User: A phenylalanine on a helix marks this site on HypA, a hydrogenase maturation factor from Azoarcus sp. How does my minibinder meet it?

Target: MHEMSLAEGIRGIVEDVARENGATRVARVVLEIGELASVEVEALRFCLDVVLKDSVADGAAVDIEAVPGSGWCMQCATVVPIAQRYDACPQCGGYQVQPTGGTEMRVKELALGD

Starting binder: GPAEENKRLEAEFRRRVKEKFEKYNDPDEKLLNAVVDSMIDFAYEEYSAEDVEAIKAFYDRMVKLVDEVLKEKQ

Folding the sequences together gives this model.
């Protein structure tokens, strides 16, 4: 459980980008959060509201885009869907599945304002 | 010692945040617990567990900010 830590990291990125672009306001933050990242999305929204108070992004709209979990099954030699880290391959039941998508925790886009 | 005091502060912090959710008639207990747990975890990432006073000050600050955020959702 790390939503507060993620929110603090996101604030840092938002402030850096705003400073680099001379922006005095950030109107919207678009995040990619992977299904395998073990993030409670509504808690992340709340923590961002807390962390961004009185910053250039105070009151910004927060859009969170989910990224489906996927992994490479070494036995099937194919990409398969997984909902959690360490899930078995749905095709063969084996556990040699390396995540290939859905681990994202990043800022995708910012909408800057003046 | 610090471990016992920190457990007491965690319980007190959870109670104080729960009081804020109740104050604004927000019944979302799943959200409450997720937010509190995340803030507790963050406290131990940012401060030494032995620095009980810094952790307490962090919780005091978080209760105020939680109140502000919930108020704005009205």
């Amino acid at each position: 459980m790390h939503e507060m830590s993620l929110a603090e990291g996101i604030r840092g990125i938002v402030e850096d980008v705003a400073r680099e672009n001379g922006a005095t306001r950030v109107a919207r933050v678009v995040l990619e959060i992977g299904e395998l990242a073990s993030v409670e999305v509504e808690a992340l929204r709340f923590c961002l509201d807390v962390v961004l108070k009185d910053s250039v992004a105070d009151g910004a709209a927060v859009d969170i885009e989910a990224v489906p979990g996927s992994g490479w099954c070494m036995q099937c030699a194919t990409v398969v869907p997984i909902a959690q880290r360490y899930d078995a391959c749905p095709q063969c039941g084996g556990y040699q599945v390396q995540p290939t998508g859905g681990t994202e925790m990043r800022v995708k886009e910012l909408a800057l304002g003046d | 010692g610090p471990a016992e005091e920190n457990k007491r502060l965690e319980a007190e912090f959870r109670r104080r945040v729960k009081e804020k959710f109740e104050k604004y008639n927000d019944p979302d207990e799943k959200l409450l617990n997720a937010v509190v747990d995340s803030m507790i975890d963050f406290a131990y990432e940012e401060y030494s567990a032995e620095d009980v006073e810094a952790i307490k000050a962090f919780y005091d600050r978080m209760v105020k900010l939680v109140d502000e955020v919930l108020k704005e959702k009205q």

Reply: That residue, target Phe46, is surrounded by binder Phe21 from helix 1, Leu31 and Val35 from helix 2, and Val66, Val69 and Leu70 from helix 3. Binder Met39 and Met62 cover target Met4 and Val50. Structures and outcomes here are all computational: a prediction, not an assay, decides each verdict. Each round edits the template, the best binder so far.

User: Summarise the binding consequence of Ser38Trp+Phe42Met.

Reply: Predicted binding is greatly reduced. In helix 2, Ser38 hydrogen-bonds to the backbone of target Glu3 and Met4; tryptophan trades those bonds for packing against Met4, Cys47, Val50 and Val51. Binder Met42 keeps target Met4 but loses Ser5 and Glu8. Either edit could be responsible.

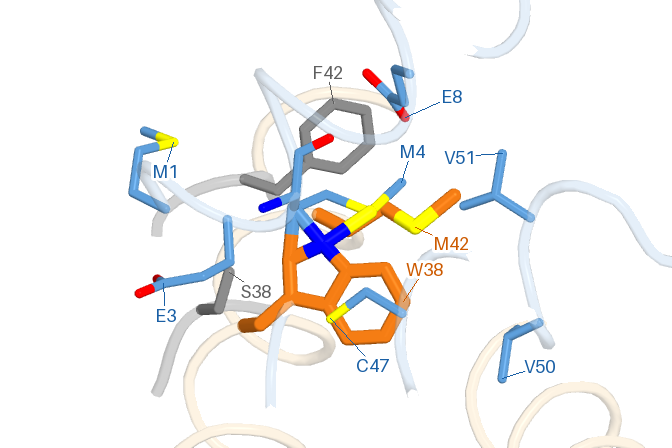
Ser38Trp+Phe42Met near target Glu3, Met4 and Val50, with old side chains gray, new ones orange and target residues blue. Only one of the repeated predictions is pictured each time, with dashes for its possible hydrogen bonds; the description keeps to bonds found in a majority of the models.

User: Would Glu46Lys+Glu72Gln hurt the binder's grip?

Reply: No, predicted binding holds steady, so the template stays. Binder position 46, in helix 2, has no lasting contact either way. In helix 3, Gln72 gives up the salt bridge to target Lys53, which suggests that bridge is dispensable.

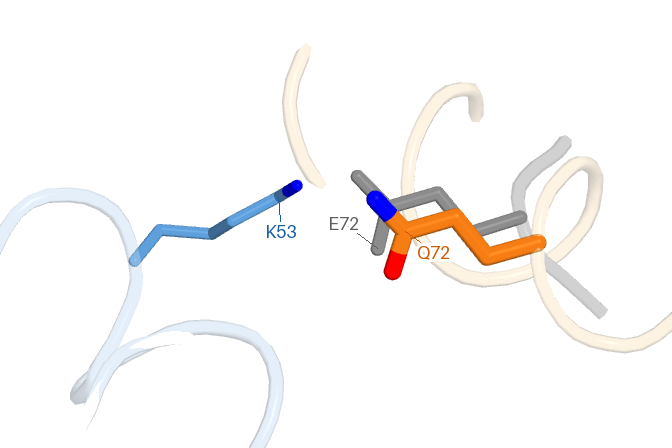
Glu72Gln beside target Lys53.

User: Is binding enhanced by Leu31Asn+Ser38Ile+Leu70Phe?

Reply: No, it is predicted to fall sharply. Both original leucines touch target Phe46, and Ser38 supplies backbone hydrogen bonds that an isoleucine side chain cannot. The variant has no reliable placement, so its contacts cannot identify the cause.

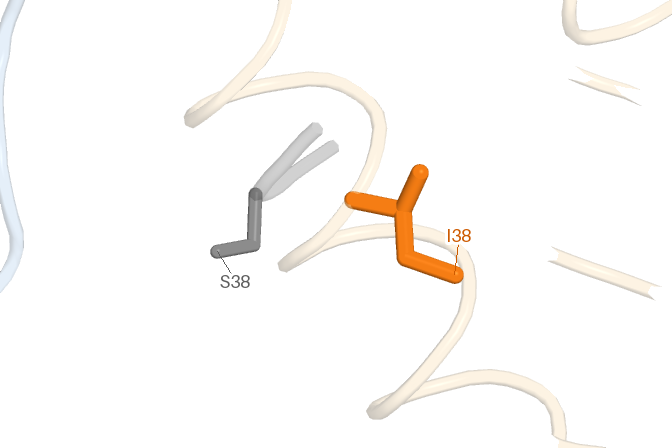
Ser38Ile, with the old binder laid onto the new pose and no target residue close enough to draw.

User: Does binding survive Met39Leu intact?

Reply: No, modelled binding weakens greatly, and the docking becomes uncertain. Met39 reaches from helix 2 to target Met4 and Val50. Leucine is also hydrophobic, so methionine's longer, unbranched shape probably matters.

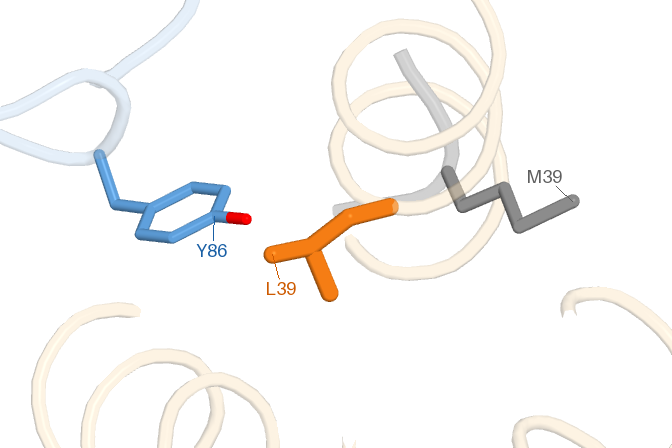
Met39Leu near target Tyr86, with the old binder laid onto the new pose.

User: Could Lys30Asn cost the binder some grip?

Reply: Yes, the predicted grip loosens severely, leaving no trustworthy pose. Lys30, in helix 2, only grazes target Glu40, so contacts hardly explain this. Losing a positive charge near an acidic surface might contribute.

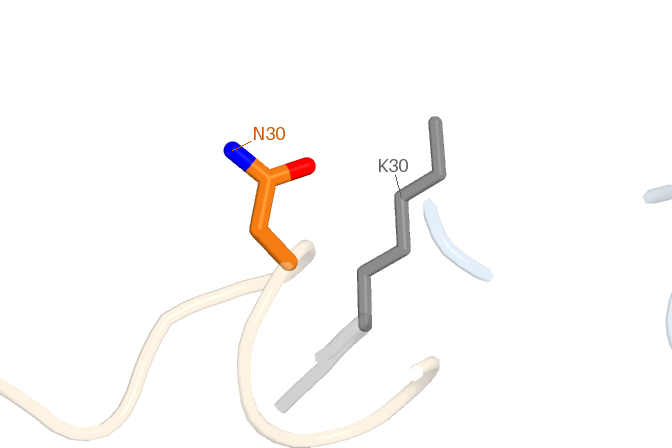
Lys30Asn, with the old binder overlaid on the new pose and no target residue near enough to draw.

User: Summarise what Asp41Val+Val69Tyr does to binding.

Reply: Predicted binding is enhanced, and both edits enter the template. In helix 3, Tyr69 keeps valine's contacts with target Phe46, Asp49 and Val50 and adds a hydrogen bond to Asp49. In helix 2, Val41 brushes target His2, where aspartate had no stable contact. The new bond may help, but neither edit is tested alone.

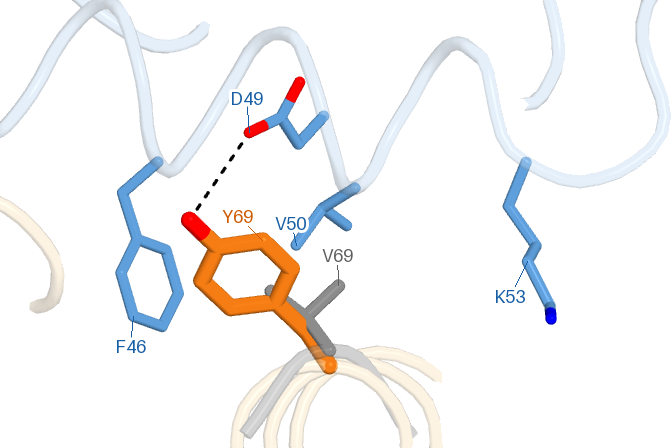
Val69Tyr among target Phe46, Asp49, Val50 and Lys53.

User: Would Lys20Leu+Met39Phe+Tyr69Val hurt the grip?

Reply: Yes, it is expected to weaken binding greatly, and no dependable pose emerges. Lys20, in helix 1, has no regular partner, but Met39 touches target Met4 and Tyr69 bonds to target Asp49. Given Met39Leu, replacing the methionine is a plausible cause.

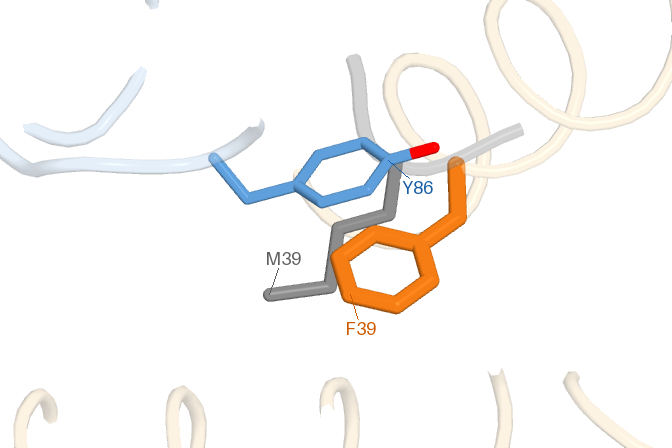
Met39Phe near target Tyr86, with the old binder overlaid on the new pose.

User: Is binding enhanced by Phe21Leu+Val35Trp+Met62Ser?

Reply: No, computed binding is much diminished, and the binder's placement is unclear. In the template, Phe21 meets target Phe46, Val35 meets target Ala43 and Phe46, and Met62 meets target Met4. Reshaping hydrophobic residues on all three helices may disturb both fold and interface.

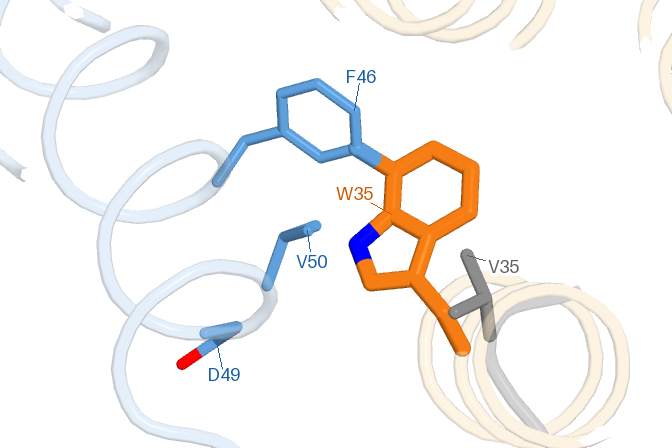
Val35Trp near target Phe46, Asp49 and Val50, with the old binder laid onto the new pose.

User: Does binding survive Ala34Tyr intact?

Reply: Yes, it is predicted to stay about the same. Ala34, in helix 2, skims target Glu40 and Ala43. Tyrosine rests against both, reaches target Met1 and hydrogen-bonds to Glu3. The extra contact brings no clear gain, and the edit is not kept.

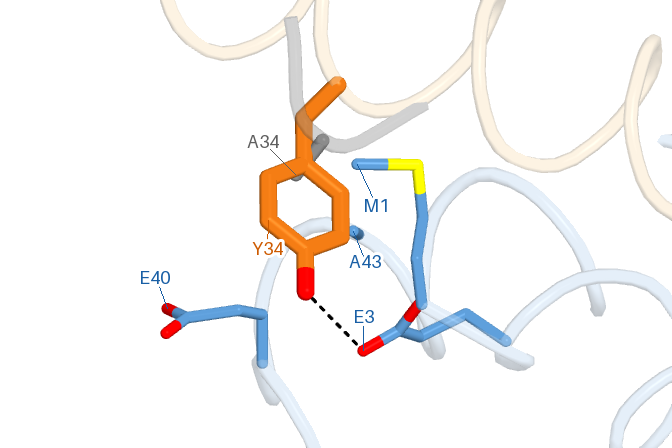
Ala34Tyr with target Met1, Glu3, Glu40 and Ala43.

User: Could Lys30Tyr+Val35Leu+Glu68Ile cost some grip?

Reply: Yes, the modelled grip loosens drastically, with no convincing pose. In this template Lys30 forms a salt bridge with target Glu40, which tyrosine cannot replace. Binder Val35 sits against target Ala43 and Phe46, while Glu68, in helix 3, just grazes target Lys53. Lost charge or crowding could each contribute.

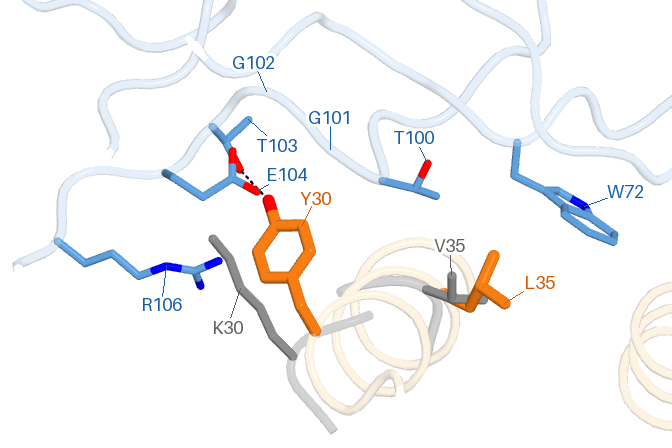
Lys30Tyr+Val35Leu near target Trp72, Thr100, Glu104 and Arg106, with the old binder overlaid on the new pose.

User: Summarise the binding consequence of Leu31Tyr+Leu65Val+Leu70Trp.

Reply: Predicted binding is greatly reduced. Tyr31 still touches target Glu42, Ala43 and Phe46, and Trp70 still touches Phe46, but Val65 in helix 3 keeps target Val50 while losing Lys53. Binder Phe21 also leaves target Phe46, so the larger rings may distort the cluster around it.

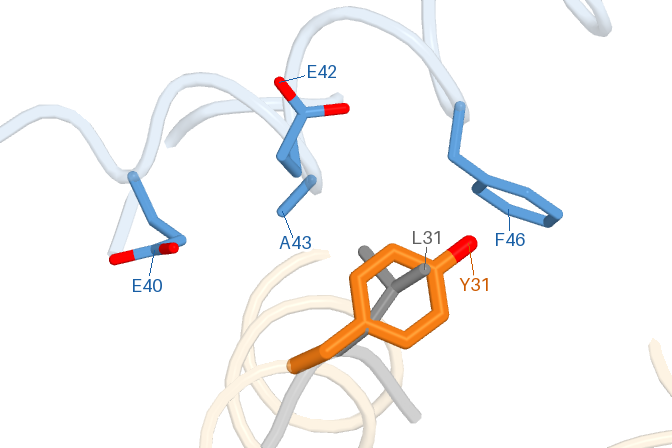
Leu31Tyr with target Glu40, Glu42, Ala43 and Phe46.

User: Would Val35Tyr+Tyr69Val hurt the grip?

Reply: Yes, it is predicted to weaken binding. Tyr35 keeps target Phe46 but shifts from Ala43 to Cys47 and Val50, while Val69 loses the hydrogen bond to target Asp49. Binder Met62 also parts from target Met4, perhaps because the bulk at 35 displaces neighbouring packing.

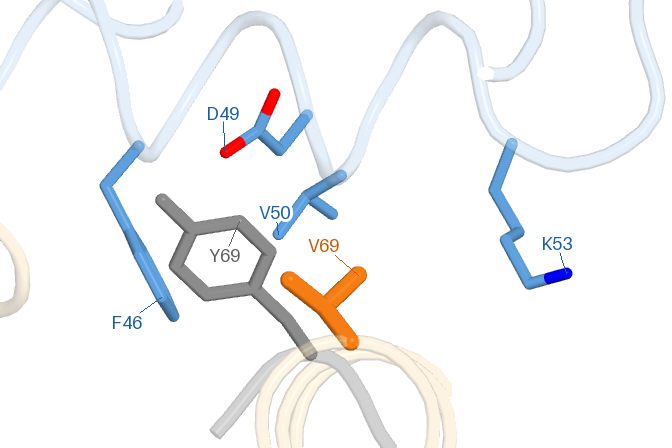
Tyr69Val beside target Phe46, Asp49, Val50 and Lys53.

User: Is binding enhanced by Ser38Gln+Phe42Trp?

Reply: No, computed binding drops steeply, and the pose is unreliable. Ser38 bonds to the backbone of target Met4, and Phe42 lies over target Met4, Ser5 and Glu8. There may be too little room here to enlarge both.

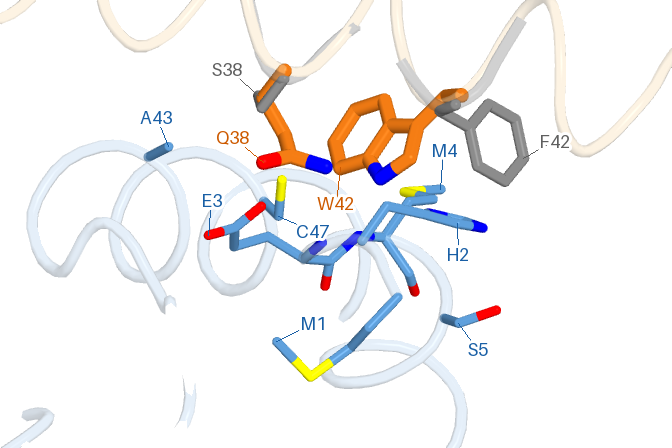
Ser38Gln+Phe42Trp near target Glu3, Met4 and Ser5, with the old binder laid onto the new pose.

User: Does binding survive Phe42Tyr intact?

Reply: Yes, and it is predicted to improve slightly, so Tyr42 joins the template. The ring covers target Met4, Ser5 and Glu8 as before. A hydroxyl may suit this partly polar edge, though no new hydrogen bond appears to explain the gain.

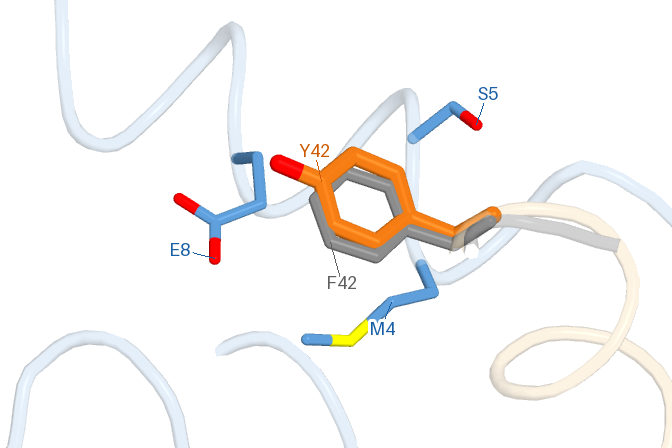
Phe42Tyr against target Met4, Ser5 and Glu8.

User: Could Val41Asp+Val52Pro+Tyr69Val cost some grip?

Reply: No, the predicted grip tightens, and this becomes the template. Where Val41 only brushed target Met1 and His2, the restored Asp41 hydrogen-bonds to the Met1 backbone. The restored Val69 loses the bond to target Asp49 but keeps its packing and adds Lys53. Position 52 has no steady target contact before or after; proline might stabilise the start of helix 3, though this round does not isolate it.

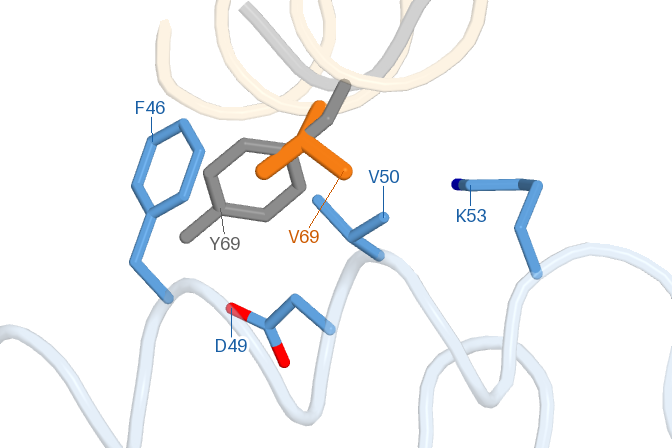
Tyr69Val among target Phe46, Asp49, Val50 and Lys53.

User: Summarise what Phe21Leu does to binding.

Reply: Predicted binding is essentially unaltered, and the template keeps Phe21. Leucine loses the contact with target Phe46, while binder Ser38 regains backbone bonds to target Glu3 and Met4, and binder Lys73 pairs with target Asp49. These may compensate, or the ring may contribute little.

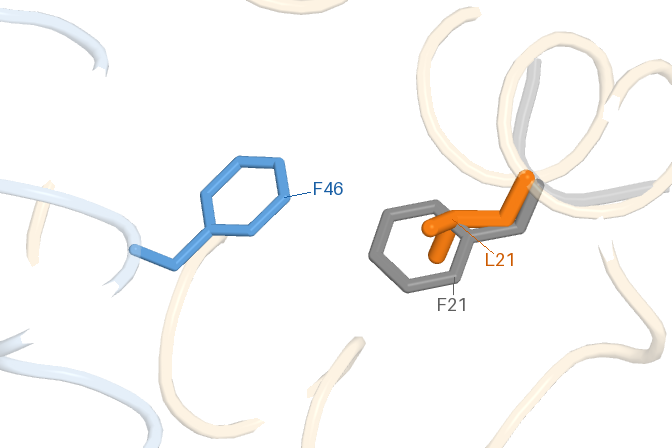
Phe21Leu beside target Phe46.

User: Would Ser38Ala+Met39Phe hurt the grip?

Reply: Yes, modelled binding weakens. Ser38 nestles against target Met1 and Glu3, which alanine only skims. Phe39 retains target Met4 and Val50, but binder Phe58 loses Met4, hinting that the rigid ring disturbs nearby packing. The edits' effects cannot be separated.

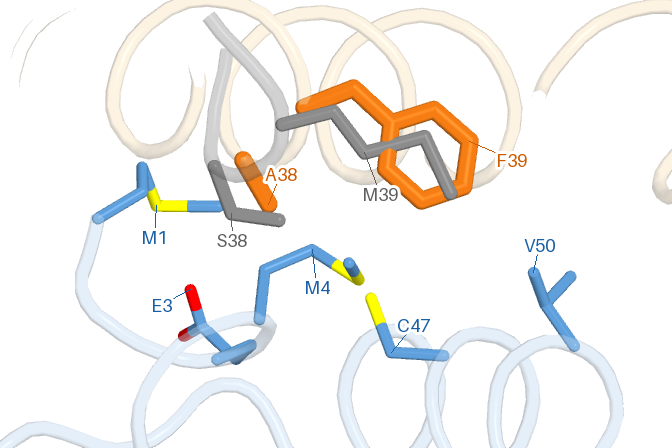
Ser38Ala+Met39Phe with target Met1, Glu3, Met4 and Val50.

User: Is binding enhanced by Ala34Phe+Val69His?

Reply: No, it is predicted to diminish. Phe34 leans on target Met1 and Glu40, where alanine made little contact, and His69 keeps valine's partners, target Phe46, Asp49, Val50 and Lys53. However, binder Met39 and Met62 both lose target Val50, which may outweigh the added packing.

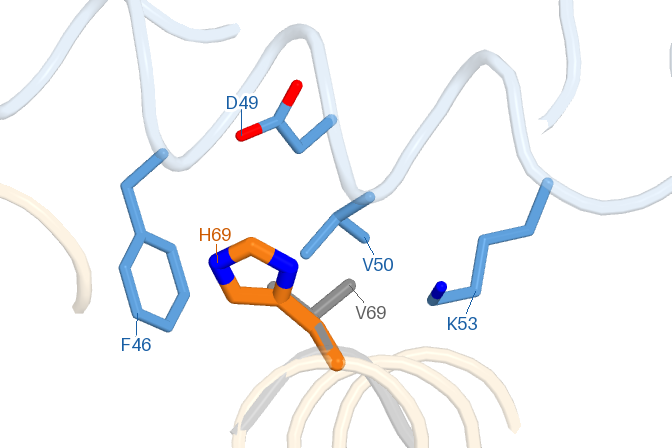
Val69His among target Phe46, Asp49, Val50 and Lys53.

User: Does binding survive Lys30Arg+Val69Ile intact?

Reply: Yes, computed binding is about the same, so the template stands. Arg30 turns a glancing contact with target Glu40 into a salt bridge, while Ile69 keeps target Phe46, Asp49 and Val50 but loses Lys53. These conservative edits seem tolerated together.

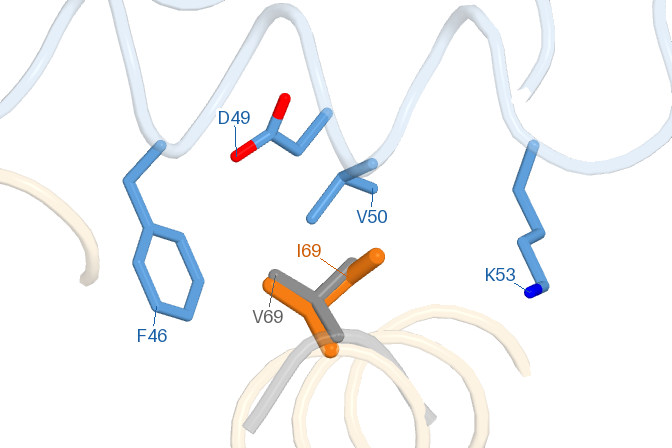
Val69Ile beside target Phe46, Asp49, Val50 and Lys53.

User: Which design is best overall?

Reply: The starting binder with Phe42Tyr+Val52Pro, since positions 41 and 69 have reverted. It is predicted to bind far better than the start, with a confidently modelled interface.

Final binder: GPAEENKRLEAEFRRRVKEKFEKYNDPDEKLLNAVVDSMIDYAYEEYSAEDPEAIKAFYDRMVKLVDEVLKEKQ

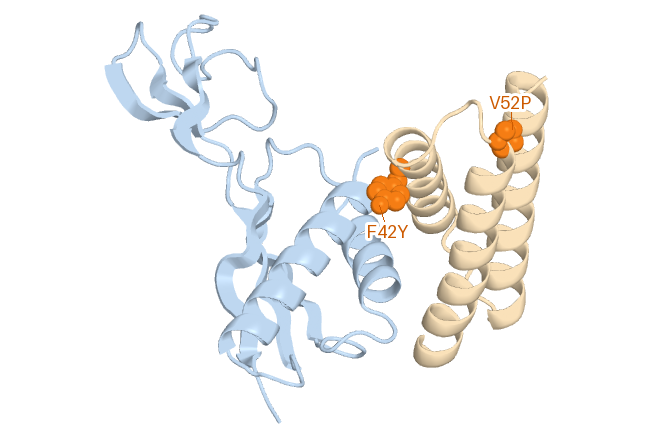
The final complex, with the target pale blue, the binder pale orange and the Phe42Tyr+Val52Pro side chains as orange spheres.

User: What does this target want from a binder?

Reply: The predictions favor a closely fitted hydrophobic face. Binder Leu31, Val35, Val66, Val69 and Leu70 give target Phe46 an aliphatic surround, with Phe21 replaceable by leucine. Binder Met39 and Met62 span target Met4 and Val50, flanked by binder Phe58 and Leu65. Methionine looks especially important at 39, where even leucine fares badly.

Near the target's N-terminus, they favor a small, polar serine at binder position 38 and an aromatic ring at 42, tyrosine slightly ahead of phenylalanine. Binder Asp41 and Glu45 hydrogen-bond to the target's Met1 backbone and Ser5. Lysine or arginine suits binder position 30, near target Glu40, and binder Pro52 may help indirectly.

They argue against removing the charge at 30, replacing 38 or 39, and adding bulk at 31, 35 or 70, although most of that evidence comes from combined edits. Extra contact alone, as with binder Tyr34, need not improve predicted binding.